# Designing a minibinder against an Aspergillus cyanovirin-N domain protein

The starting design is a 79-residue helical minibinder, set against a cyanovirin-N domain-containing protein from Aspergillus. All structures and binding effects here are computational predictions, with no experimental measurement behind them.

Target sequence: MPSLKSLILLVIPAAVAEMQIGTTTEFRECSVNPRPIFAQTCIGFNSTGSTNFTRGVGCRQYGNTLCNGNYTTSGYRSGCFENIRFLQSFGTTSGGLYCFAS

Starting design: MPFRELSAEEAYRRIEEAFEENGEPELARQFRARRRAVEGQSEEDRRRFLEAAYVFLRFYEETGDVREAFQAFVSFLPN

Modelled complex:
Amino acid sequence: MPSLKSLILLVIPAAVAEMQIGTTTEFRECSVNPRPIFAQTCIGFNSTGSTNFTRGVGCRQYGNTLCNGNYTTSGYRSGCFENIRFLQSFGTTSGGLYCFAS
Amino acid sequence: MPFRELSAEEAYRRIEEAFEENGEPELARQFRARRRAVEGQSEEDRRRFLEAAYVFLRFYEETGDVREAFQAFVSFLPN
């Protein structure tokens, strides 16, 4: 009689991709070499870059690229933002975003 | 279902309920005042207010933190 244990191990739910909420780039213009960014994912960025949101978001902003420790919280409309804006409370040259999409 | 499918009335009702459930009736009153104030503003400002409400609801759903959700909401709005 085959064991029920052998039937359990392969139920791996398909990973649900988080919603794409825009793009980020290392350049001041959001359209230059953009890379996709996603909700509920730590987004590392440099202060010299820019981020385009394609929808309204609420974000936790970190002074490190790991989204660890202290953060501030802000909401952002769709549009292009210079990344230095996310670092106003930290003064670092890189940071992290962790966002929730409406 | 996405919060963006909620009517404005339903979205605002849920926000007020979130404040009451978390013992924040003063924030509920502040929200109601902002809701009344936005009624006299442009169509764009009313739409932005609704979008801010959807941001609040998602943030609150994911974190359970009504004060943080309100911070995201307020910072979304124009001054």

The binder lays helices 3 and 4 across the target's strands and neighbouring loops. On helix 3, V55 rests on target G56 and V57, F59 on G58, T73 and F100, and T63 on F100, while E62 hydrogen-bonds to target Q40. On helix 4, E68 forms a salt bridge with target R60 and hydrogen-bonds to Y71 and T73, and F76 lies along target G56, G75, Y76 and R77.

Replacements always refer to the binder. Each round is compared with the working design, the best one up to that point.

## Helix 3 and the charged edges

Round 1 makes E44A+E51A+T63Q, and the variant is predicted to bind much more weakly. It has no reliable placement on the target. The alanines remove an acid that grazed target R77 and another that hydrogen-bonded to the target G56 backbone, while glutamine puts a longer polar chain beside target F100. Any of these could contribute.

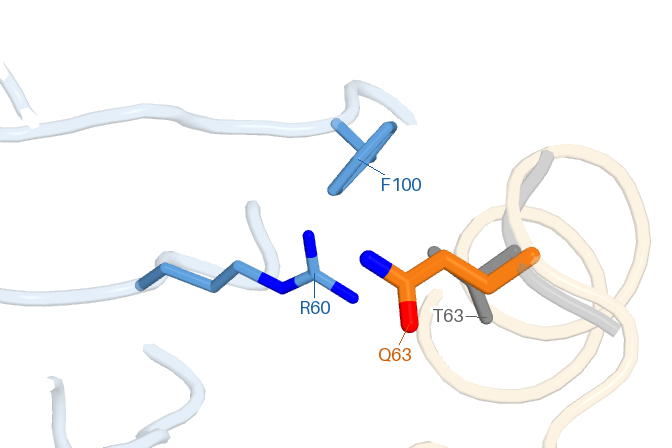
T63Q near target R60 and F100, with the old side chain gray, the new one orange and target residues blue. In every panel, a dashed line is a polar contact in that particular model; some don't hold up in repeat predictions, and the text doesn't count them.

Round 2, Y54F+R58L+E68R+Q71E, is also predicted to bind far more weakly. The binder shifts to a different pose: L58 leaves the arginine's site at target F100 and A101 for G75, Y76 and R77, and R68 hydrogen-bonds to the target backbone at A101 and S102. F54 and E71 make no lasting contact. Reversing the charge that paired with target R60 plausibly helps dislodge the binder.

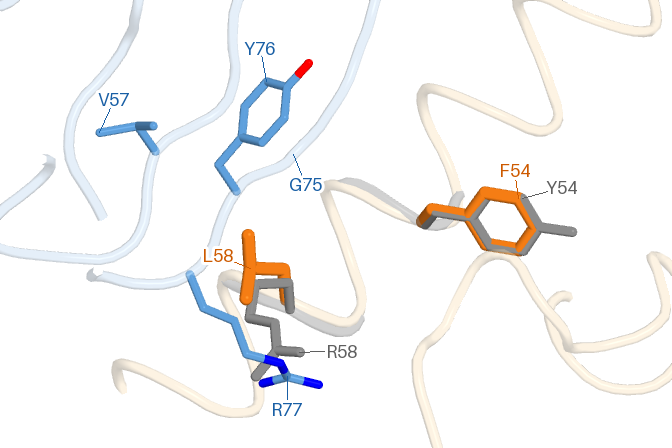
R58L and Y54F with target V57, G75, Y76 and R77.

With R58M+F59Y+E68M in round 3, predicted binding is much weaker, and no dependable pose emerges. Methionines cannot reproduce the hydrogen bond from R58 to the target A101 backbone or the salt bridge from E68. Tyrosine also adds a hydroxyl where F59 may have little spare room.

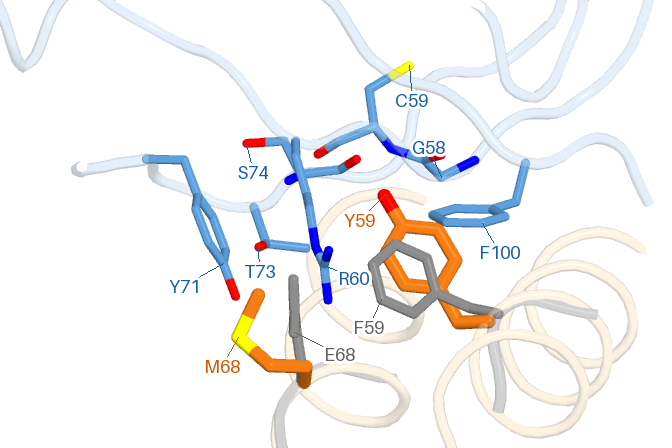
F59Y and E68M with target G58, R60, Y71, T73 and F100.

Round 4 tries R48E+F59A+E68R, which is predicted to bind far more weakly. Its placement is uncertain. An acid at 48 might ease repulsion from target R77, but the variant also strips away the F59 ring and would set a positive charge against target R60.

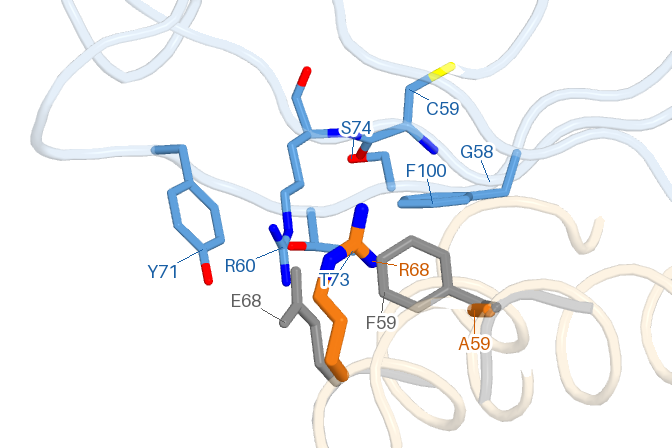
E68R and F59A with target G58, R60, Y71, T73 and F100.

## Along the target's strands

Round 5 brings F3Y+L50A+F76Y, and the variant is predicted to bind more tightly. Positions 3 and 50 have no sustained target contact before or after. The new tyrosine at 76 covers the same target residues as phenylalanine, and its hydroxyl may suit this partly polar surface. Elsewhere, binder E51 gains a salt bridge with target R77, and binder R4 comes away from target S102.

No single replacement can take the credit. All three enter the working design, in which binder E44 also pairs with target R77.

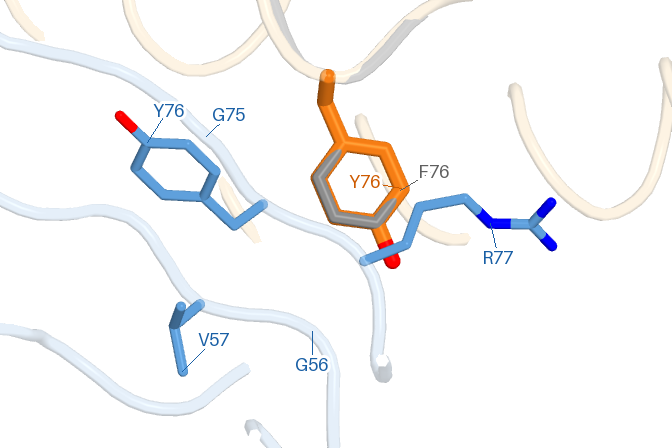
F76Y with target G56, V57, G75, Y76 and R77.

In round 6, V55M+F59N+T63W is predicted to bind much more weakly. The model cannot settle on a pose. Asparagine replaces the F59 ring with a small polar group, while methionine and tryptophan may crowd the spots that valine and threonine filled against target V57 and F100.

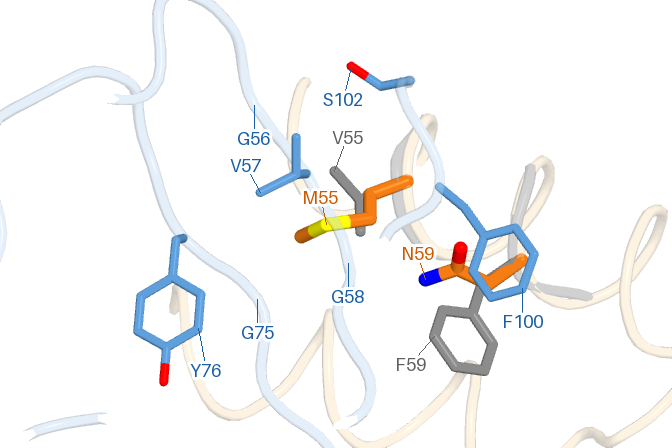
V55M and F59N with target G56, V57, G58 and F100.

Far weaker binding is predicted for round 7, E44R+E51G+S75D+Y76W. No trustworthy pose is found. Both acids that paired with target R77 are gone, and one is now a like charge. Aspartate and tryptophan also bring charge and bulk to where helix 4 runs close to the target backbone.

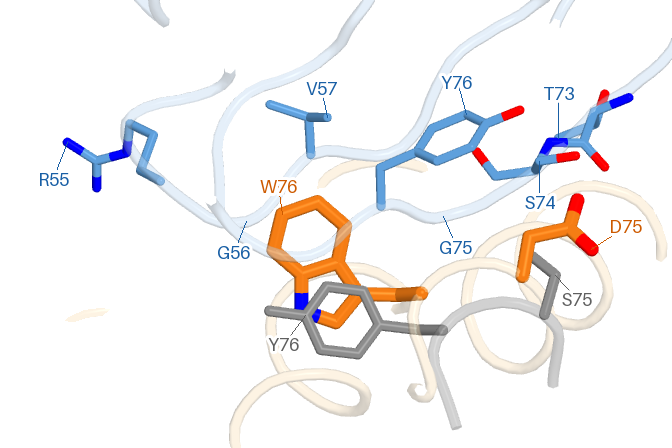
Y76W and S75D with target G56, S74, G75 and Y76.

Round 8, F19L+E20V+R48T+S75G, is predicted to bind more weakly. The helix 1 positions, 19 and 20, remain off the interface. Glycine gives up the serine's hydrogen bond to the target G75 backbone and only brushes target S74 and G75, while binder F59 gains contact with target C59. T48 still touches target R77 without the charge repulsion, yet binder E44 and E51 both lose their salt bridges to it, which may explain the decline.

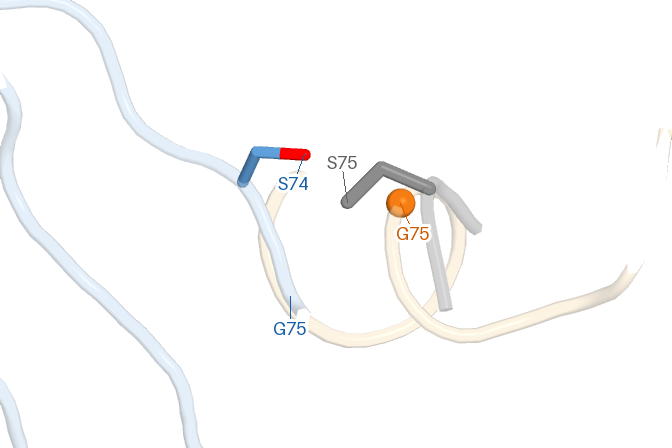
S75G beside target S74 and G75.

## The middle of helix 3 and its neighbours

For round 9, R4S+E51D+F59Y+Q71M, the prediction is much weaker binding. The binder has no well-defined placement. Serine removes a positive charge near target R55, and Q71 had only grazed target T73. Likelier costs are an aspartate too short to reach target R77 and the added hydroxyl on the ring at 59.

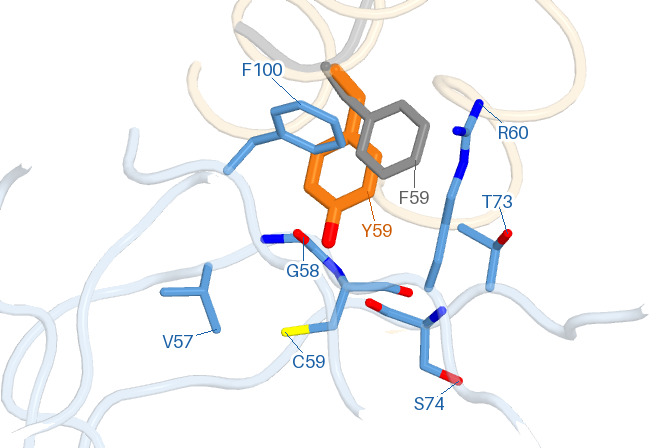
F59Y with target G58, C59, T73 and F100.

Round 10 combines R48E+E51D+V55K and is predicted to bind far more weakly. The pose is again unresolved. Lysine would put a long charged chain where valine fitted against target G56 and V57, and the acid at 51 is shortened. Any benefit from E48 near target R77 cannot be seen in this combination.

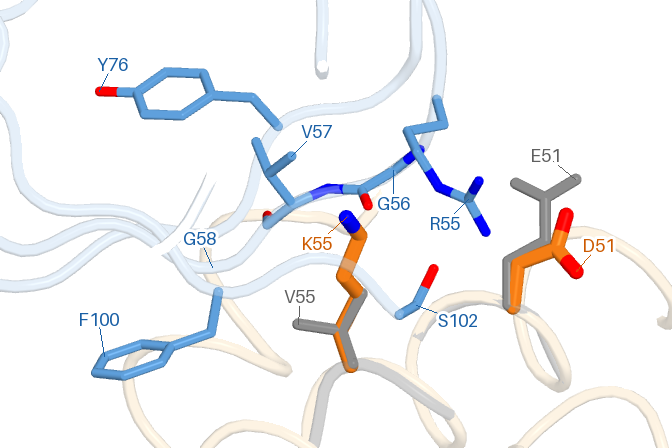
V55K and E51D with target R55, G56 and V57.

R58Y+F59Q+S75T+Y76M, in round 11, is predicted to bind much more weakly, with no credible pose. The rings at 59 and 76 both give way to flexible chains, which probably cover the target's glycines less well. Tyrosine beside target A101 and threonine beside target S74 change the fit further.

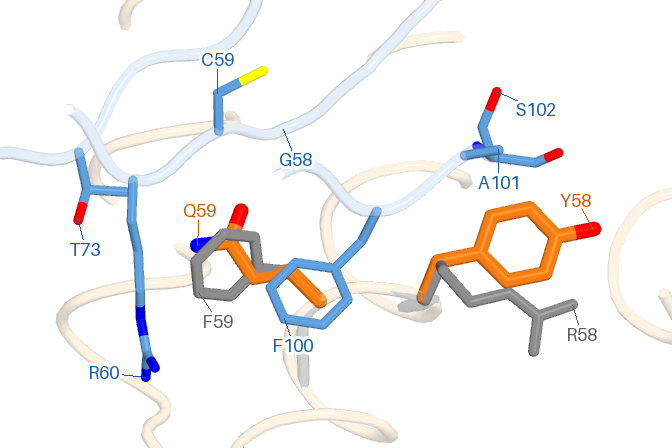
F59Q and R58Y with target G58, T73, F100 and A101.

Round 12 introduces R58F+F59L+E68R+S75F, and predicted binding is far weaker. The placement is unreliable. Leucine keeps position 59 hydrophobic but lacks a flat face, the new rings may crowd target A101 and S74, and R68 cannot pair with target R60.

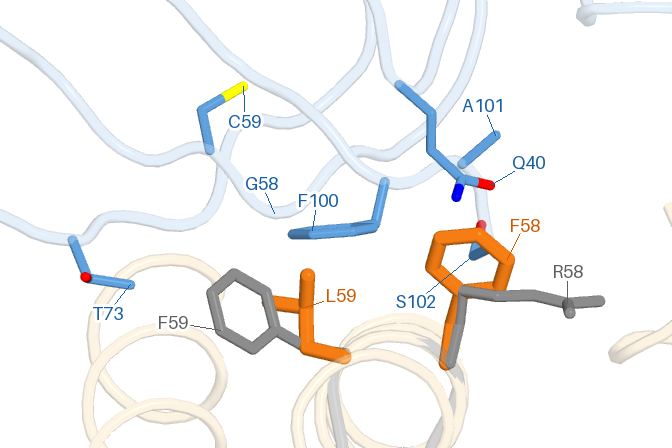
R58F and F59L with target G58, T73, F100 and A101.

## Helix 4 and the target's C-terminal end

Round 13, R4H+R58M+E68R+Y76F, is predicted to bind much more weakly. No pose stands out. Histidine reduces the positive charge near target R55, methionine removes the charge beside target A101, and position 76 reverts to its starting residue. The charge reversal facing target R60 is again a likely cause.

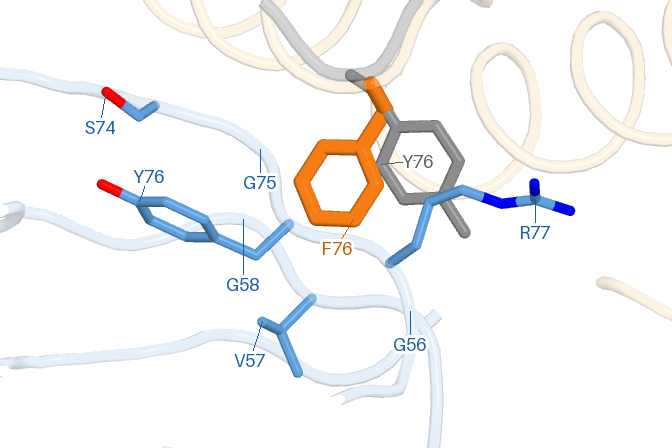
Y76F with target G56, G75, Y76 and R77.

The round 14 variant, R47A+E51T+R58K+Y76F, is predicted to bind far more weakly. Position 47 stays off the interface, K58 touches target A101 and S102, and F76 keeps the tyrosine's contacts. T51, however, loses the salt bridge to target R77 and only skims G56.

Helix 4 also loses the backbone hydrogen bond from A72 to target G75 and the contact from S75 to target S74, and binder R4 moves away from target R55. The missing acid and looser helix 4 may together account for the drop.

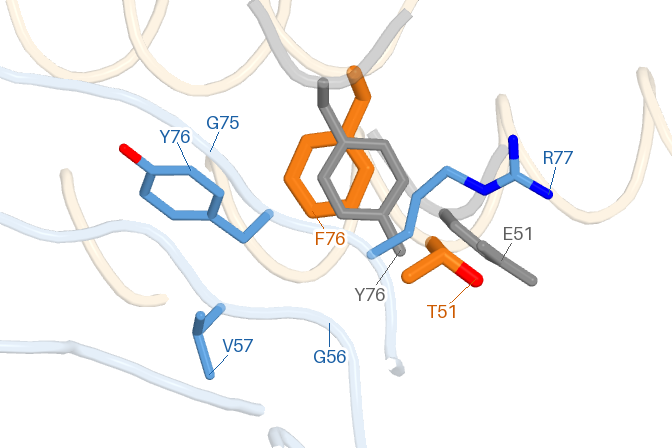
Y76F and E51T with target G56, G75, Y76 and R77.

Much weaker binding is predicted in round 15, with Y54N+A72N+Y76S. The variant finds no clear position. Y54 had only a glancing contact with target S102, so the likelier problems are serine's inability to replace the ring at 76 and an asparagine crowding the close approach of A72 to target G75.

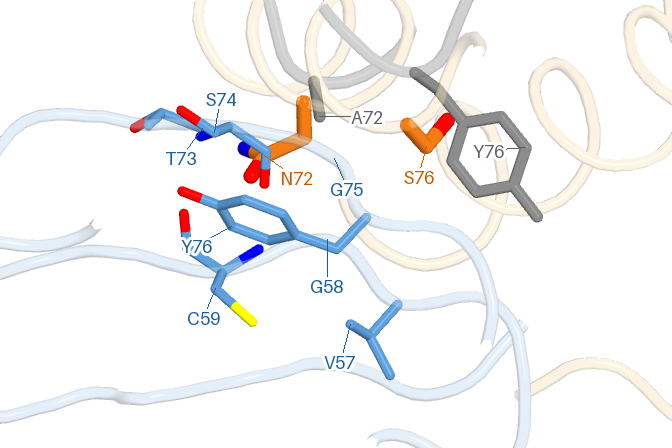
Y76S and A72N with target T73, S74, G75 and Y76.

Round 16 tests R48K+E51I+R58H, which is predicted to bind far more weakly. Its pose is uncertain. Lysine keeps a positive charge near target R77, while isoleucine removes a counterbalancing acid. Histidine may also be too short to reach target A101 as arginine did.

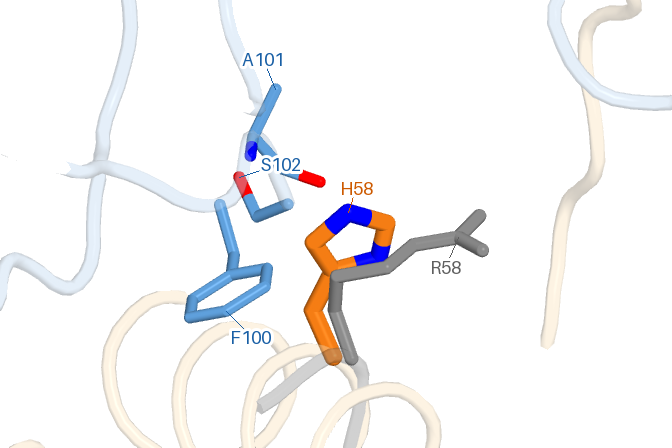
R58H with target F100, A101 and S102.

With P2D+E21A+R58K+S75G, round 17 is predicted to bind more tightly. Positions 2 and 21 have no lasting target contact either way. K58 keeps the positive charge and extends its contact from target A101 to S102, while the glycine only brushes target S74 and G75. These contacts do not clearly explain the gain, and R58K and S75G each appeared earlier in a variant with weaker predicted binding. All four replacements are carried forward.

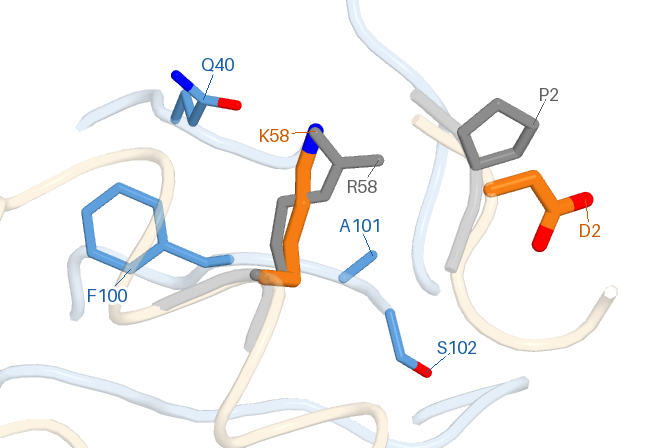
R58K and P2D with target Q40, F100, A101 and S102.

## What the target wants from a binder

The best design overall comes from round 17 and carries P2D+F3Y+E21A+L50A+R58K+S75G+F76Y. It has a confidently modelled interface and is predicted to bind more tightly than the start.

Final design: MDYRELSAEEAYRRIEEAFEANGEPELARQFRARRRAVEGQSEEDRRRFAEAAYVFLKFYEETGDVREAFQAFVGYLPN

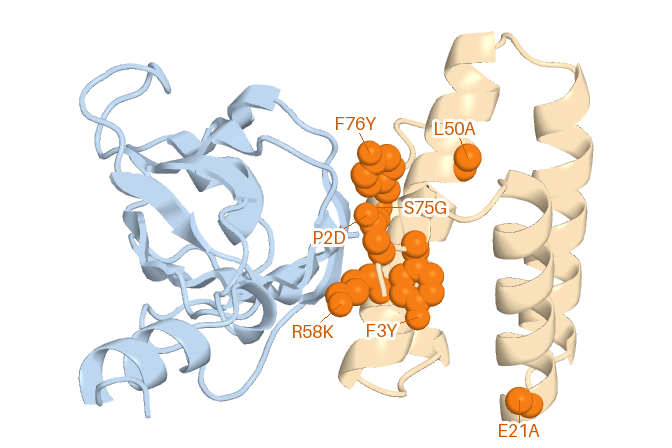
The final complex, with the target pale blue, the binder pale orange and side chains that differ from the start as orange spheres.

Because replacements always came in groups, the preferences at individual positions are inferences. The predictions favor a hydrophobic centre: compact V55 against target G56 and V57, phenylalanine at 59 over target G58, T73 and F100, and tyrosine at 76 along target G56 and G75 to R77. Glycines have no side chain, so they leave flat patches that rings can cover.

Around this centre, the predictions favor glutamates at binder positions 44 and 51 for target R77, and at 68 for target R60, Y71 and T73. The best design also keeps E62 for target Q40 and T63 against target F100, with a long basic chain at 58 and small residues at 72 and 75.

The changes to avoid are removing or shortening the acid at 51, neutralising or reversing the one at 68, replacing F59, enlarging V55 and giving up the ring at 76. Every variant with one of these is predicted to bind much more weakly. Even removing the apparent repulsion between binder R48 and target R77 never came with a predicted gain.